Biochemist: The target is a PqqD family protein from Thermococcus: MEESLLFSPFYKPKIKPLHIISYSDYALCYDYSTGRIFTVNKMGELVLKYSNGSLTIKEIANYVKKDIDEEIDIEIITKDILEFIKHLSKLGLLQNDKEACE

The starting nanobody, numbered sequentially rather than by an antibody scheme, is: QVQLQESGGGLVQAGGSLRLSCTTSGLNLGKYATSWFRQAPGEEREFVGAIDWSSGRTDYADSVKGRFTISRDNAKNTFYLQMNSLKTEDTAVYYCAAVRIARSIYGEPYEYWGQGTQVTVSS

Co-folded model of the target and the binder:
Amino acid sequence: MEESLLFSPFYKPKIKPLHIISYSDYALCYDYSTGRIFTVNKMGELVLKYSNGSLTIKEIANYVKKDIDEEIDIEIITKDILEFIKHLSKLGLLQNDKEACE
Amino acid sequence: QVQLQESGGGLVQAGGSLRLSCTTSGLNLGKYATSWFRQAPGEEREFVGAIDWSSGRTDYADSVKGRFTISRDNAKNTFYLQMNSLKTEDTAVYYCAAVRIARSIYGEPYEYWGQGTQVTVSS
Repeated sequence: MEESLLFSPFYKPKIKPLHIISYSDYALCYDYSTGRIFTVNKMGELVLKYSNGSLTIKEIANYVKKDIDEEIDIEIITKDILEFIKHLSKLGLLQNDKEACE
Repeated sequence: QVQLQESGGGLVQAGGSLRLSCTTSGLNLGKYATSWFRQAPGEEREFVGAIDWSSGRTDYADSVKGRFTISRDNAKNTFYLQMNSLKTEDTAVYYCAAVRIARSIYGEPYEYWGQGTQVTVSS
């Protein structure tokens, strides 16, 4: 995934199908396409939920901040989400990498 | 250094029961999410169930709910899959897995898998 794709204010990430099992403090995720498993914290679970192809990273950050109901700086949340999206791209878990290239 | 080993597989008649064990070494179980998967010949690997350490909450695939139970023994570093009311469609190689619980937005991709144990359910 190219770095230029992920800094576009218009990019709307969409994850590939995952099996997600929610627990109180984290979620367990299973990637059907590669057979990998991994975990995310509650913020990461929300990011996966909102990465449906309809929301920009900024919009996702606003929804995540609202859902966690904590006094965390929106700029910190946005940076963390961008790093997570880059990680998902590296793992091959994003569906719409080509849209960001255009 | 980290090892997971399944045991307890074998041949069992339909309607019977079997308990699988996943013995681990090199892990602090309290820091890992644990799960069971299975794979029948020619099919994709299928989620069977998982257990969360801190809450004790389990989750199961619909196909096994009410028949399978996951538990663990911290003193023995061992997870279990109790399989009851077995059906021929439960025939598969069963795998245990452990993955580090995320300490930040996402966890490192440290996933460990056992070698698998065969379960065969005859009619």

Where does it sit?

Structural biologist: Across the target's strands, from His19 to Asn41, with CDR3 reaching the helices carrying Met43 and Phe84. Every structure and outcome here is computed, not measured. Each step substitutes nanobody residues in the incumbent, the best design so far.

Biochemist: Are Asp52Ile, Ile105Ser and Glu111Phe a predicted upgrade or downgrade?

Structural biologist: A downgrade, with no reliable pose. In the incumbent, CDR2's Asp52 hydrogen-bonds to target Tyr26, while in CDR3, Glu111 bonds to target Ile37's backbone and Ile105 nestles between the helices. Each replacement reverses polarity, so any could be responsible.

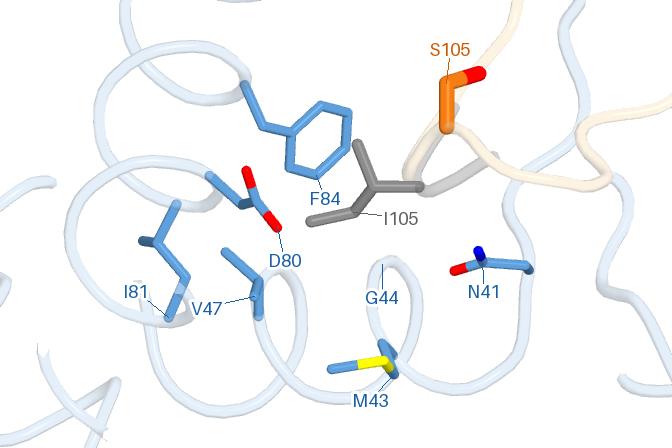
Ile105Ser near target Met43, Asp80 and Phe84, with the old side chain gray, the new orange and the target blue. Dashes in these pictures mark polar contacts in a single prediction; the text counts only contacts that most of the models share.

Biochemist: Do Arg57Gly, Tyr106Asp and Gly107Arg weaken predicted binding?

Structural biologist: Yes. Positions 57 and 106 largely let go of target Tyr23 and Phe84. Arg107 reaches target Phe38 and His87, but the backbone bonds from 107 to target Thr39 and 105 to target Asn41 disappear.

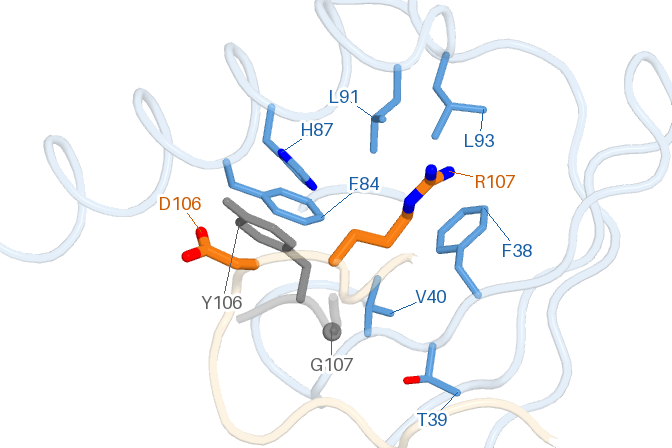
Gly107Arg and Tyr106Asp near target Phe38, Thr39, Phe84 and His87.

Biochemist: Is the binder improved by Asp59Phe and Ile105Met?

Structural biologist: Computationally, it appears so, and both carry forward. Phe59 in CDR2 still rests on target Ile21. Met105 keeps isoleucine's contacts and adds target Ile81, perhaps because a longer, flexible chain reaches further. Nanobody Glu111 also gains a salt bridge with target Arg36.

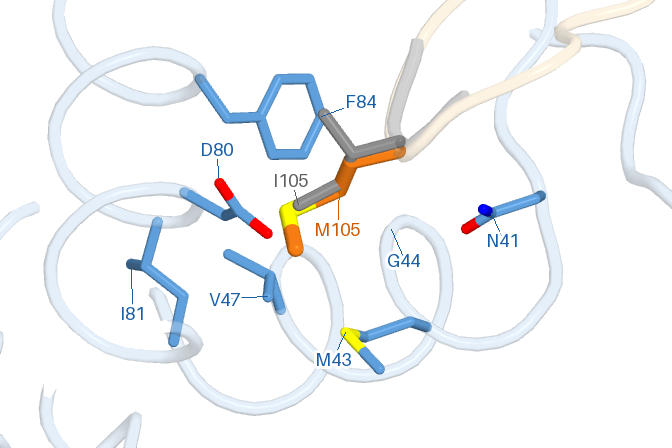
Ile105Met among target Met43, Gly44, Ile81 and Phe84.

Biochemist: Should Asp52Ala with Arg100Lys bind worse than the incumbent?

Structural biologist: Yes, worse in the prediction. Lys100 in CDR3 preserves the backbone bond to target Thr39, but Ala52 loses target Tyr26, having no carboxylate to accept its hydrogen bond. Contacts with target Arg36 also thin out.

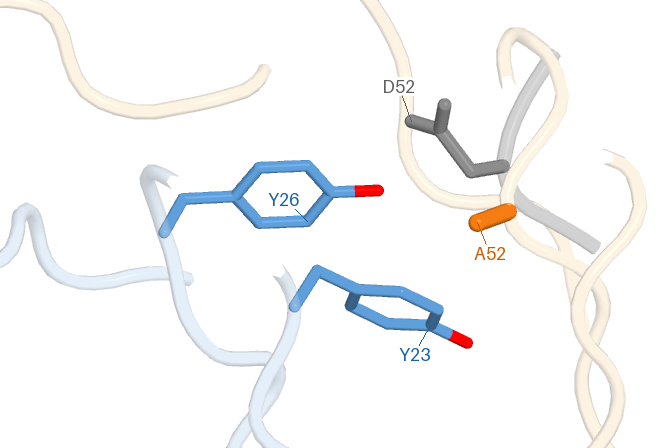
Asp52Ala beside target Tyr23 and Tyr26.

Biochemist: Is the computed effect of Tyr106Asn and Glu111Asp on affinity positive, negative or null?

Structural biologist: Positive, making this the incumbent. The shorter Asp111 retains the salt bridge to target Arg36, while Asn106 keeps target His87 but leaves Phe84. Framework Arg45 gains a bond to target Gly35's backbone, but others go, including Met105's to target Asn41, so contacts don't fully explain the gain.

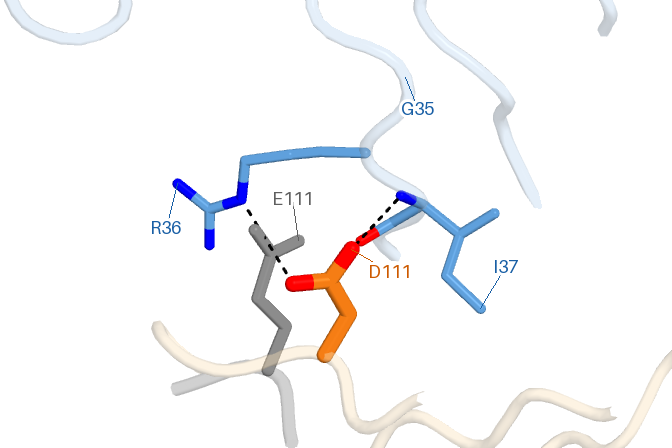
Glu111Asp beside target Gly35, Arg36 and Ile37.

Biochemist: Asp52Lys with Val99Tyr: upgrade or downgrade?

Structural biologist: A large predicted downgrade, without a trustworthy pose. Asp52 now bonds to target Ser24 in the incumbent, and CDR3's Val99 lies against target Ile37 and Phe38. Lysine probably disrupts those bonds, and tyrosine may not fit.

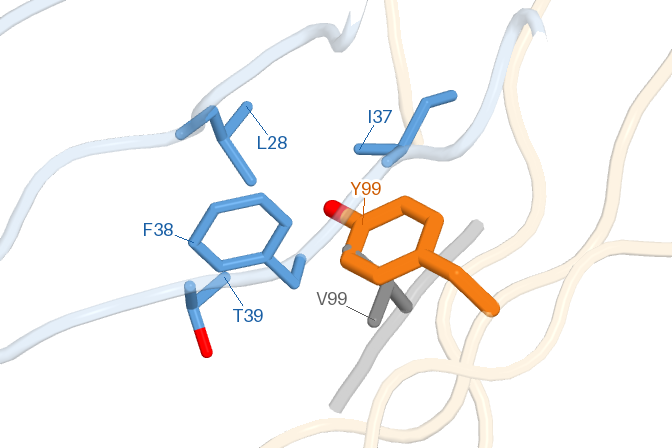
Val99Tyr near target Leu28, Ile37 and Phe38.

Biochemist: Do Ser55Thr and Ala97Leu make a weaker binder?

Structural biologist: Much weaker, as modelled. Position 55 in CDR2 only grazes target Ser24 either way. Leu97, at CDR3's base, turns a glancing contact with target Ile37 into packing, yet Asp111 loses its salt bridge. The added bulk may shift the loop.

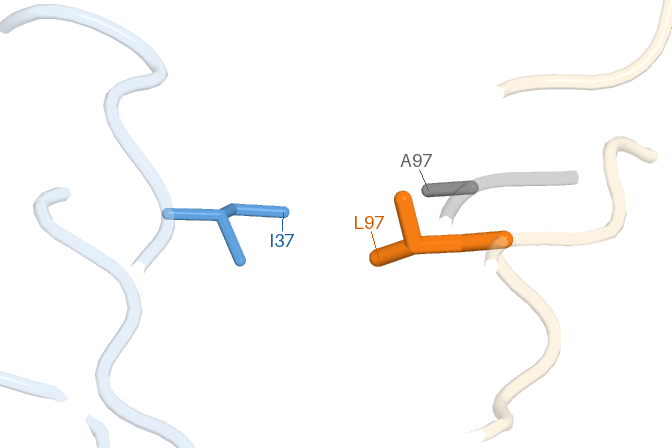
Ala97Leu beside target Ile37.

Biochemist: Do Ser54Lys, Met105Thr and Pro109Asp improve it?

Structural biologist: It appears not; predicted binding worsens sharply. Lys54 in CDR2 trades a hydrogen bond to target Ser24 for a salt bridge with target Asp25. In CDR3, Asp109 loses proline's backbone bond to target Arg36, and Thr105 retains only target Phe84, probably being too short and polar.

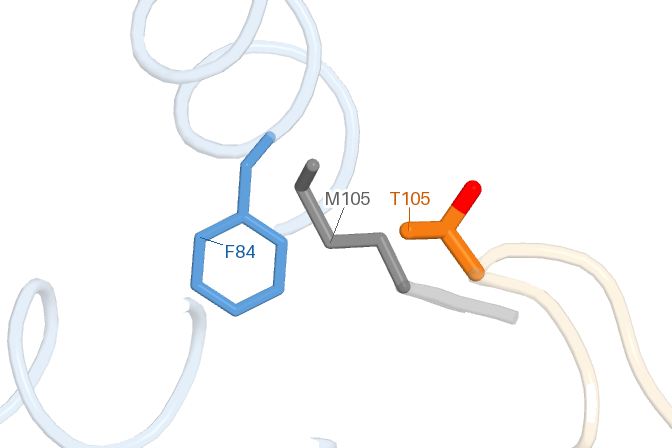
Met105Thr beside target Phe84, with the old binder laid onto the new pose.

Biochemist: Should Ala102Tyr with Ser104Asn fall below the incumbent?

Structural biologist: Far below, by prediction, and their placement is uncertain. These CDR3 positions make backbone bonds to target Thr39 and Asn41 in the incumbent, with Ala102 against target Val40. Such a close approach may exclude larger side chains.

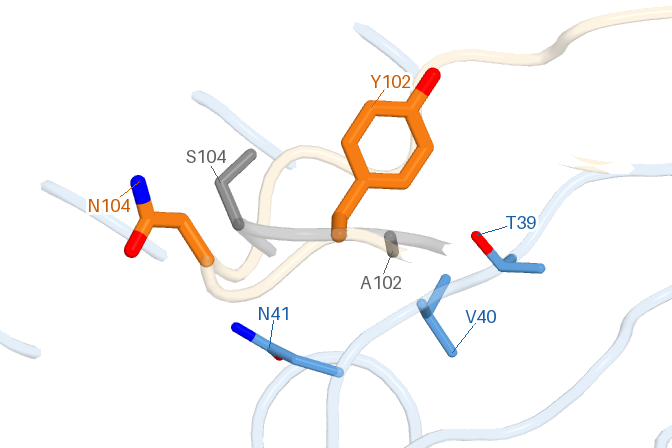
Ala102Tyr and Ser104Asn along target Thr39, Val40 and Asn41.

Biochemist: What sign has the predicted effect of Arg100Lys and Asn106Tyr on affinity?

Structural biologist: Negative. Lys100 keeps its bond to target Thr39, Tyr106 regains target Phe84, and backbone bonds from 105 and 107 return. Contacts don't explain this loss. Both substitutions echo earlier comparisons, favoring arginine at 100 and asparagine at 106, but neither is isolated.

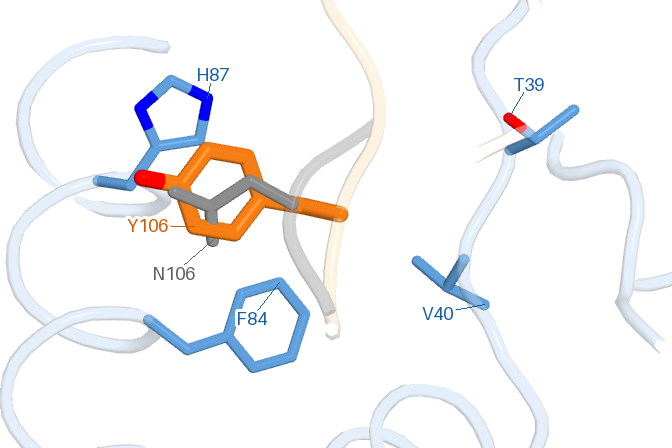
Asn106Tyr near target Phe84 and His87.

Biochemist: Are Val99Leu, Ser104Phe and Asn106Leu an upgrade or a downgrade?

Structural biologist: A steep computed downgrade, leaving no dependable pose. The incumbent's residues meet target Ile37 and Phe38, Asn41, and His87, respectively. Larger, greasier replacements may crowd CDR3 off this surface.

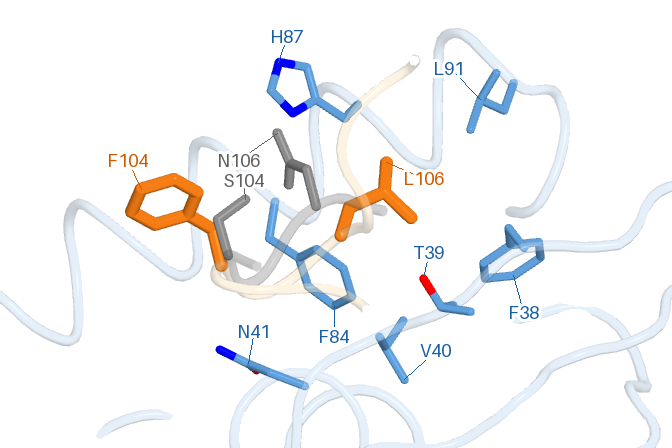
Asn106Leu and Ser104Phe near target Asn41, Phe84 and His87.

Biochemist: Do Ala50Met and Ile51Trp weaken binding?

Structural biologist: Greatly, in the model. Both CDR2 positions previously just brush the target. Met50 now presses on target Tyr23, Tyr26 and Leu28, while Trp51 makes no lasting contact. Nanobody Ala33 loses target Tyr26, suggesting the bulk displaces existing packing.

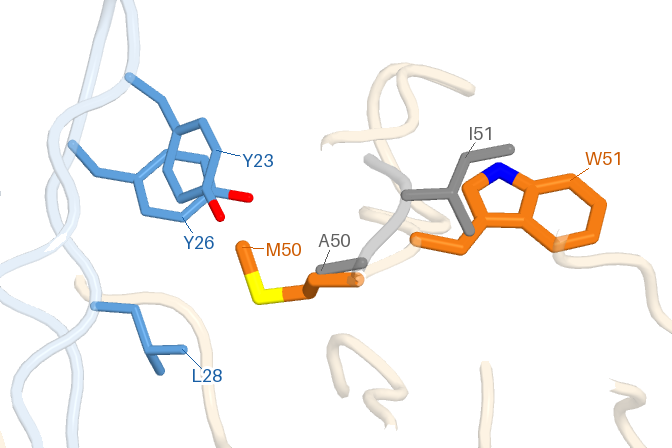
Ala50Met and Ile51Trp near target Tyr23, Tyr26 and Leu28, with the old binder laid onto the new pose.

Biochemist: Is it improved by Asp52Leu and Ile101Phe?

Structural biologist: Apparently not; predicted binding is far worse and the pose unresolved. Leucine cannot make Asp52's side-chain bonds to target Ser24, and a ring may be too bulky where CDR3's Ile101 meets target Tyr26.

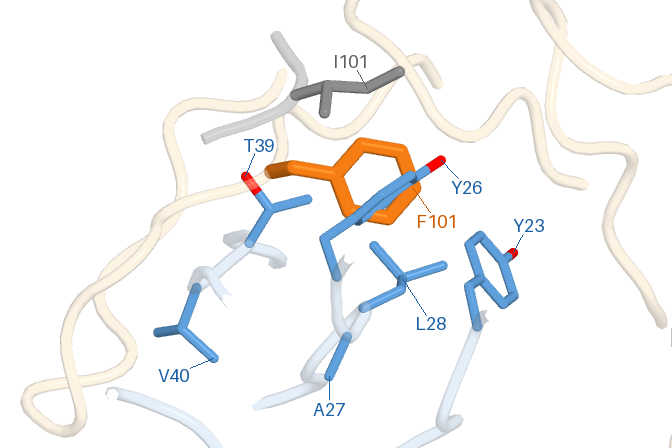
Ile101Phe near target Tyr26 and Leu28, with the variant laid onto the earlier design's pose.

Biochemist: Should Ser35Asp, Arg100Met and Ser104Lys bind worse than the incumbent?

Structural biologist: Far worse, computationally, with no clear pose. Ser35 in CDR1 skims target Leu28 and Ile37, where burying a charge is probably costly. The other substitutions alter residues whose backbones bond to target Thr39 and Asn41.

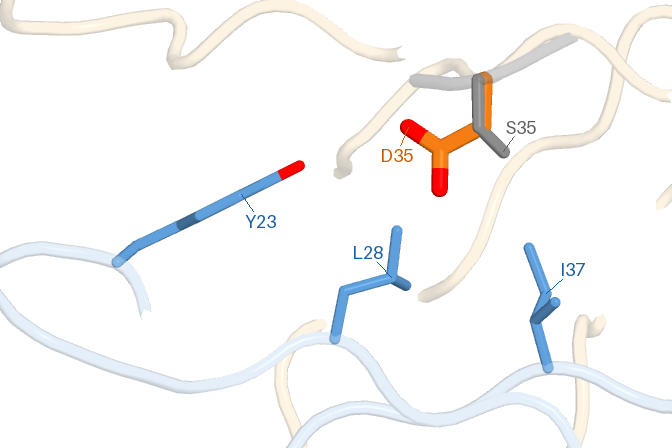
Ser35Asp near target Leu28 and Ile37, with the variant laid onto the earlier design's pose.

Biochemist: Are Asn28Asp, Phe59Asp and Pro109Asn positive, negative or null for predicted affinity?

Structural biologist: Positive, and all carry forward. Position 28 in CDR1 has no steady contact either way. Asp59 keeps target Ile21 but leaves Tyr23, so phenylalanine seems dispensable. Asn109 gives up proline's bond to target Arg36, instead packing on target Phe38 and bonding to Thr39's backbone, as its amide allows. Nanobody Asp52 also regains target Tyr26.

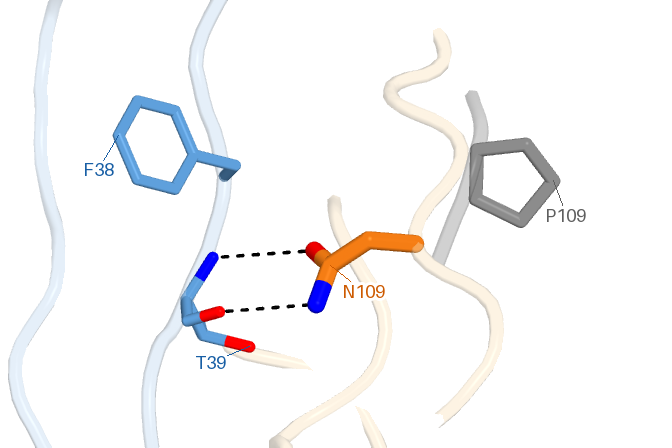
Pro109Asn beside target Phe38 and Thr39.

Biochemist: Arg103Tyr with Asn106Gly: upgrade or downgrade?

Structural biologist: A predicted downgrade. CDR3's position 103 goes from grazing target Asn41 to a backbone bond with it. However, the incumbent's Asn106 now bonds to the backbones of target Asp80 and Phe84 and packs on Glu83 and Phe84. Glycine forfeits this, plausibly outweighing the gain.

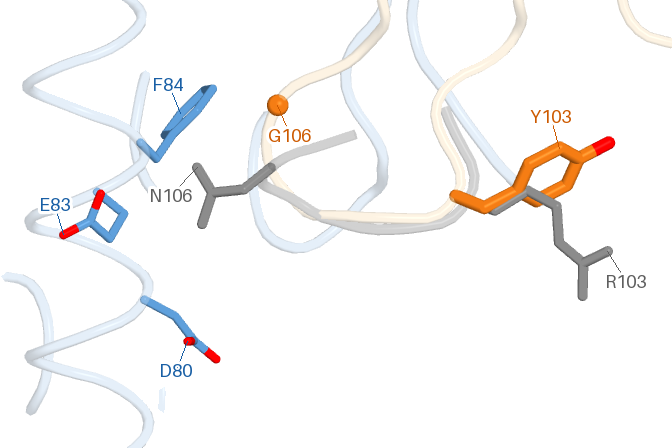
Asn106Gly and Arg103Tyr near target Asp80, Glu83 and Phe84.

Biochemist: Which design is best overall?

Structural biologist: The one carrying Asn28Asp, Ile105Met, Tyr106Asn, Pro109Asn and Glu111Asp, predicted to bind far better than the start, with a confidently modelled interface: QVQLQESGGGLVQAGGSLRLSCTTSGLDLGKYATSWFRQAPGEEREFVGAIDWSSGRTDYADSVKGRFTISRDNAKNTFYLQMNSLKTEDTAVYYCAAVRIARSMNGENYDYWGQGTQVTVSS

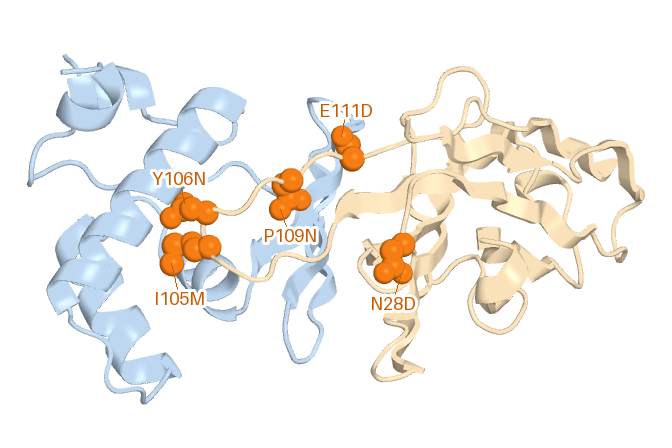
The final complex, target pale blue and nanobody pale orange, with side chains differing from the start as orange spheres.

Biochemist: What does this target want from a binder?

Structural biologist: No substitution is tested alone, but the predictions favor CDR3 running closely along target Ile37 to Asn41, with backbone bonds from Arg100 and Ala102 to target Thr39. They favor a long hydrophobic side chain at 105 between the helices, asparagines at 106 and 109 bonding to target backbone, and an acid at 111 facing target Arg36. Asp52 and Ile101 hold target Tyr26, while framework Phe37, Phe47 and Trp113 cover hydrophobic patches around target Ile21 and Ile37.

They disfavor replacing Asp52, short polar residues at 105, charge at 35, and extra bulk at 50, 97, 99, 101, 102 or 104. Added contacts often accompany weaker predicted binding, so preserving the fit seems to matter more than touching more of the target.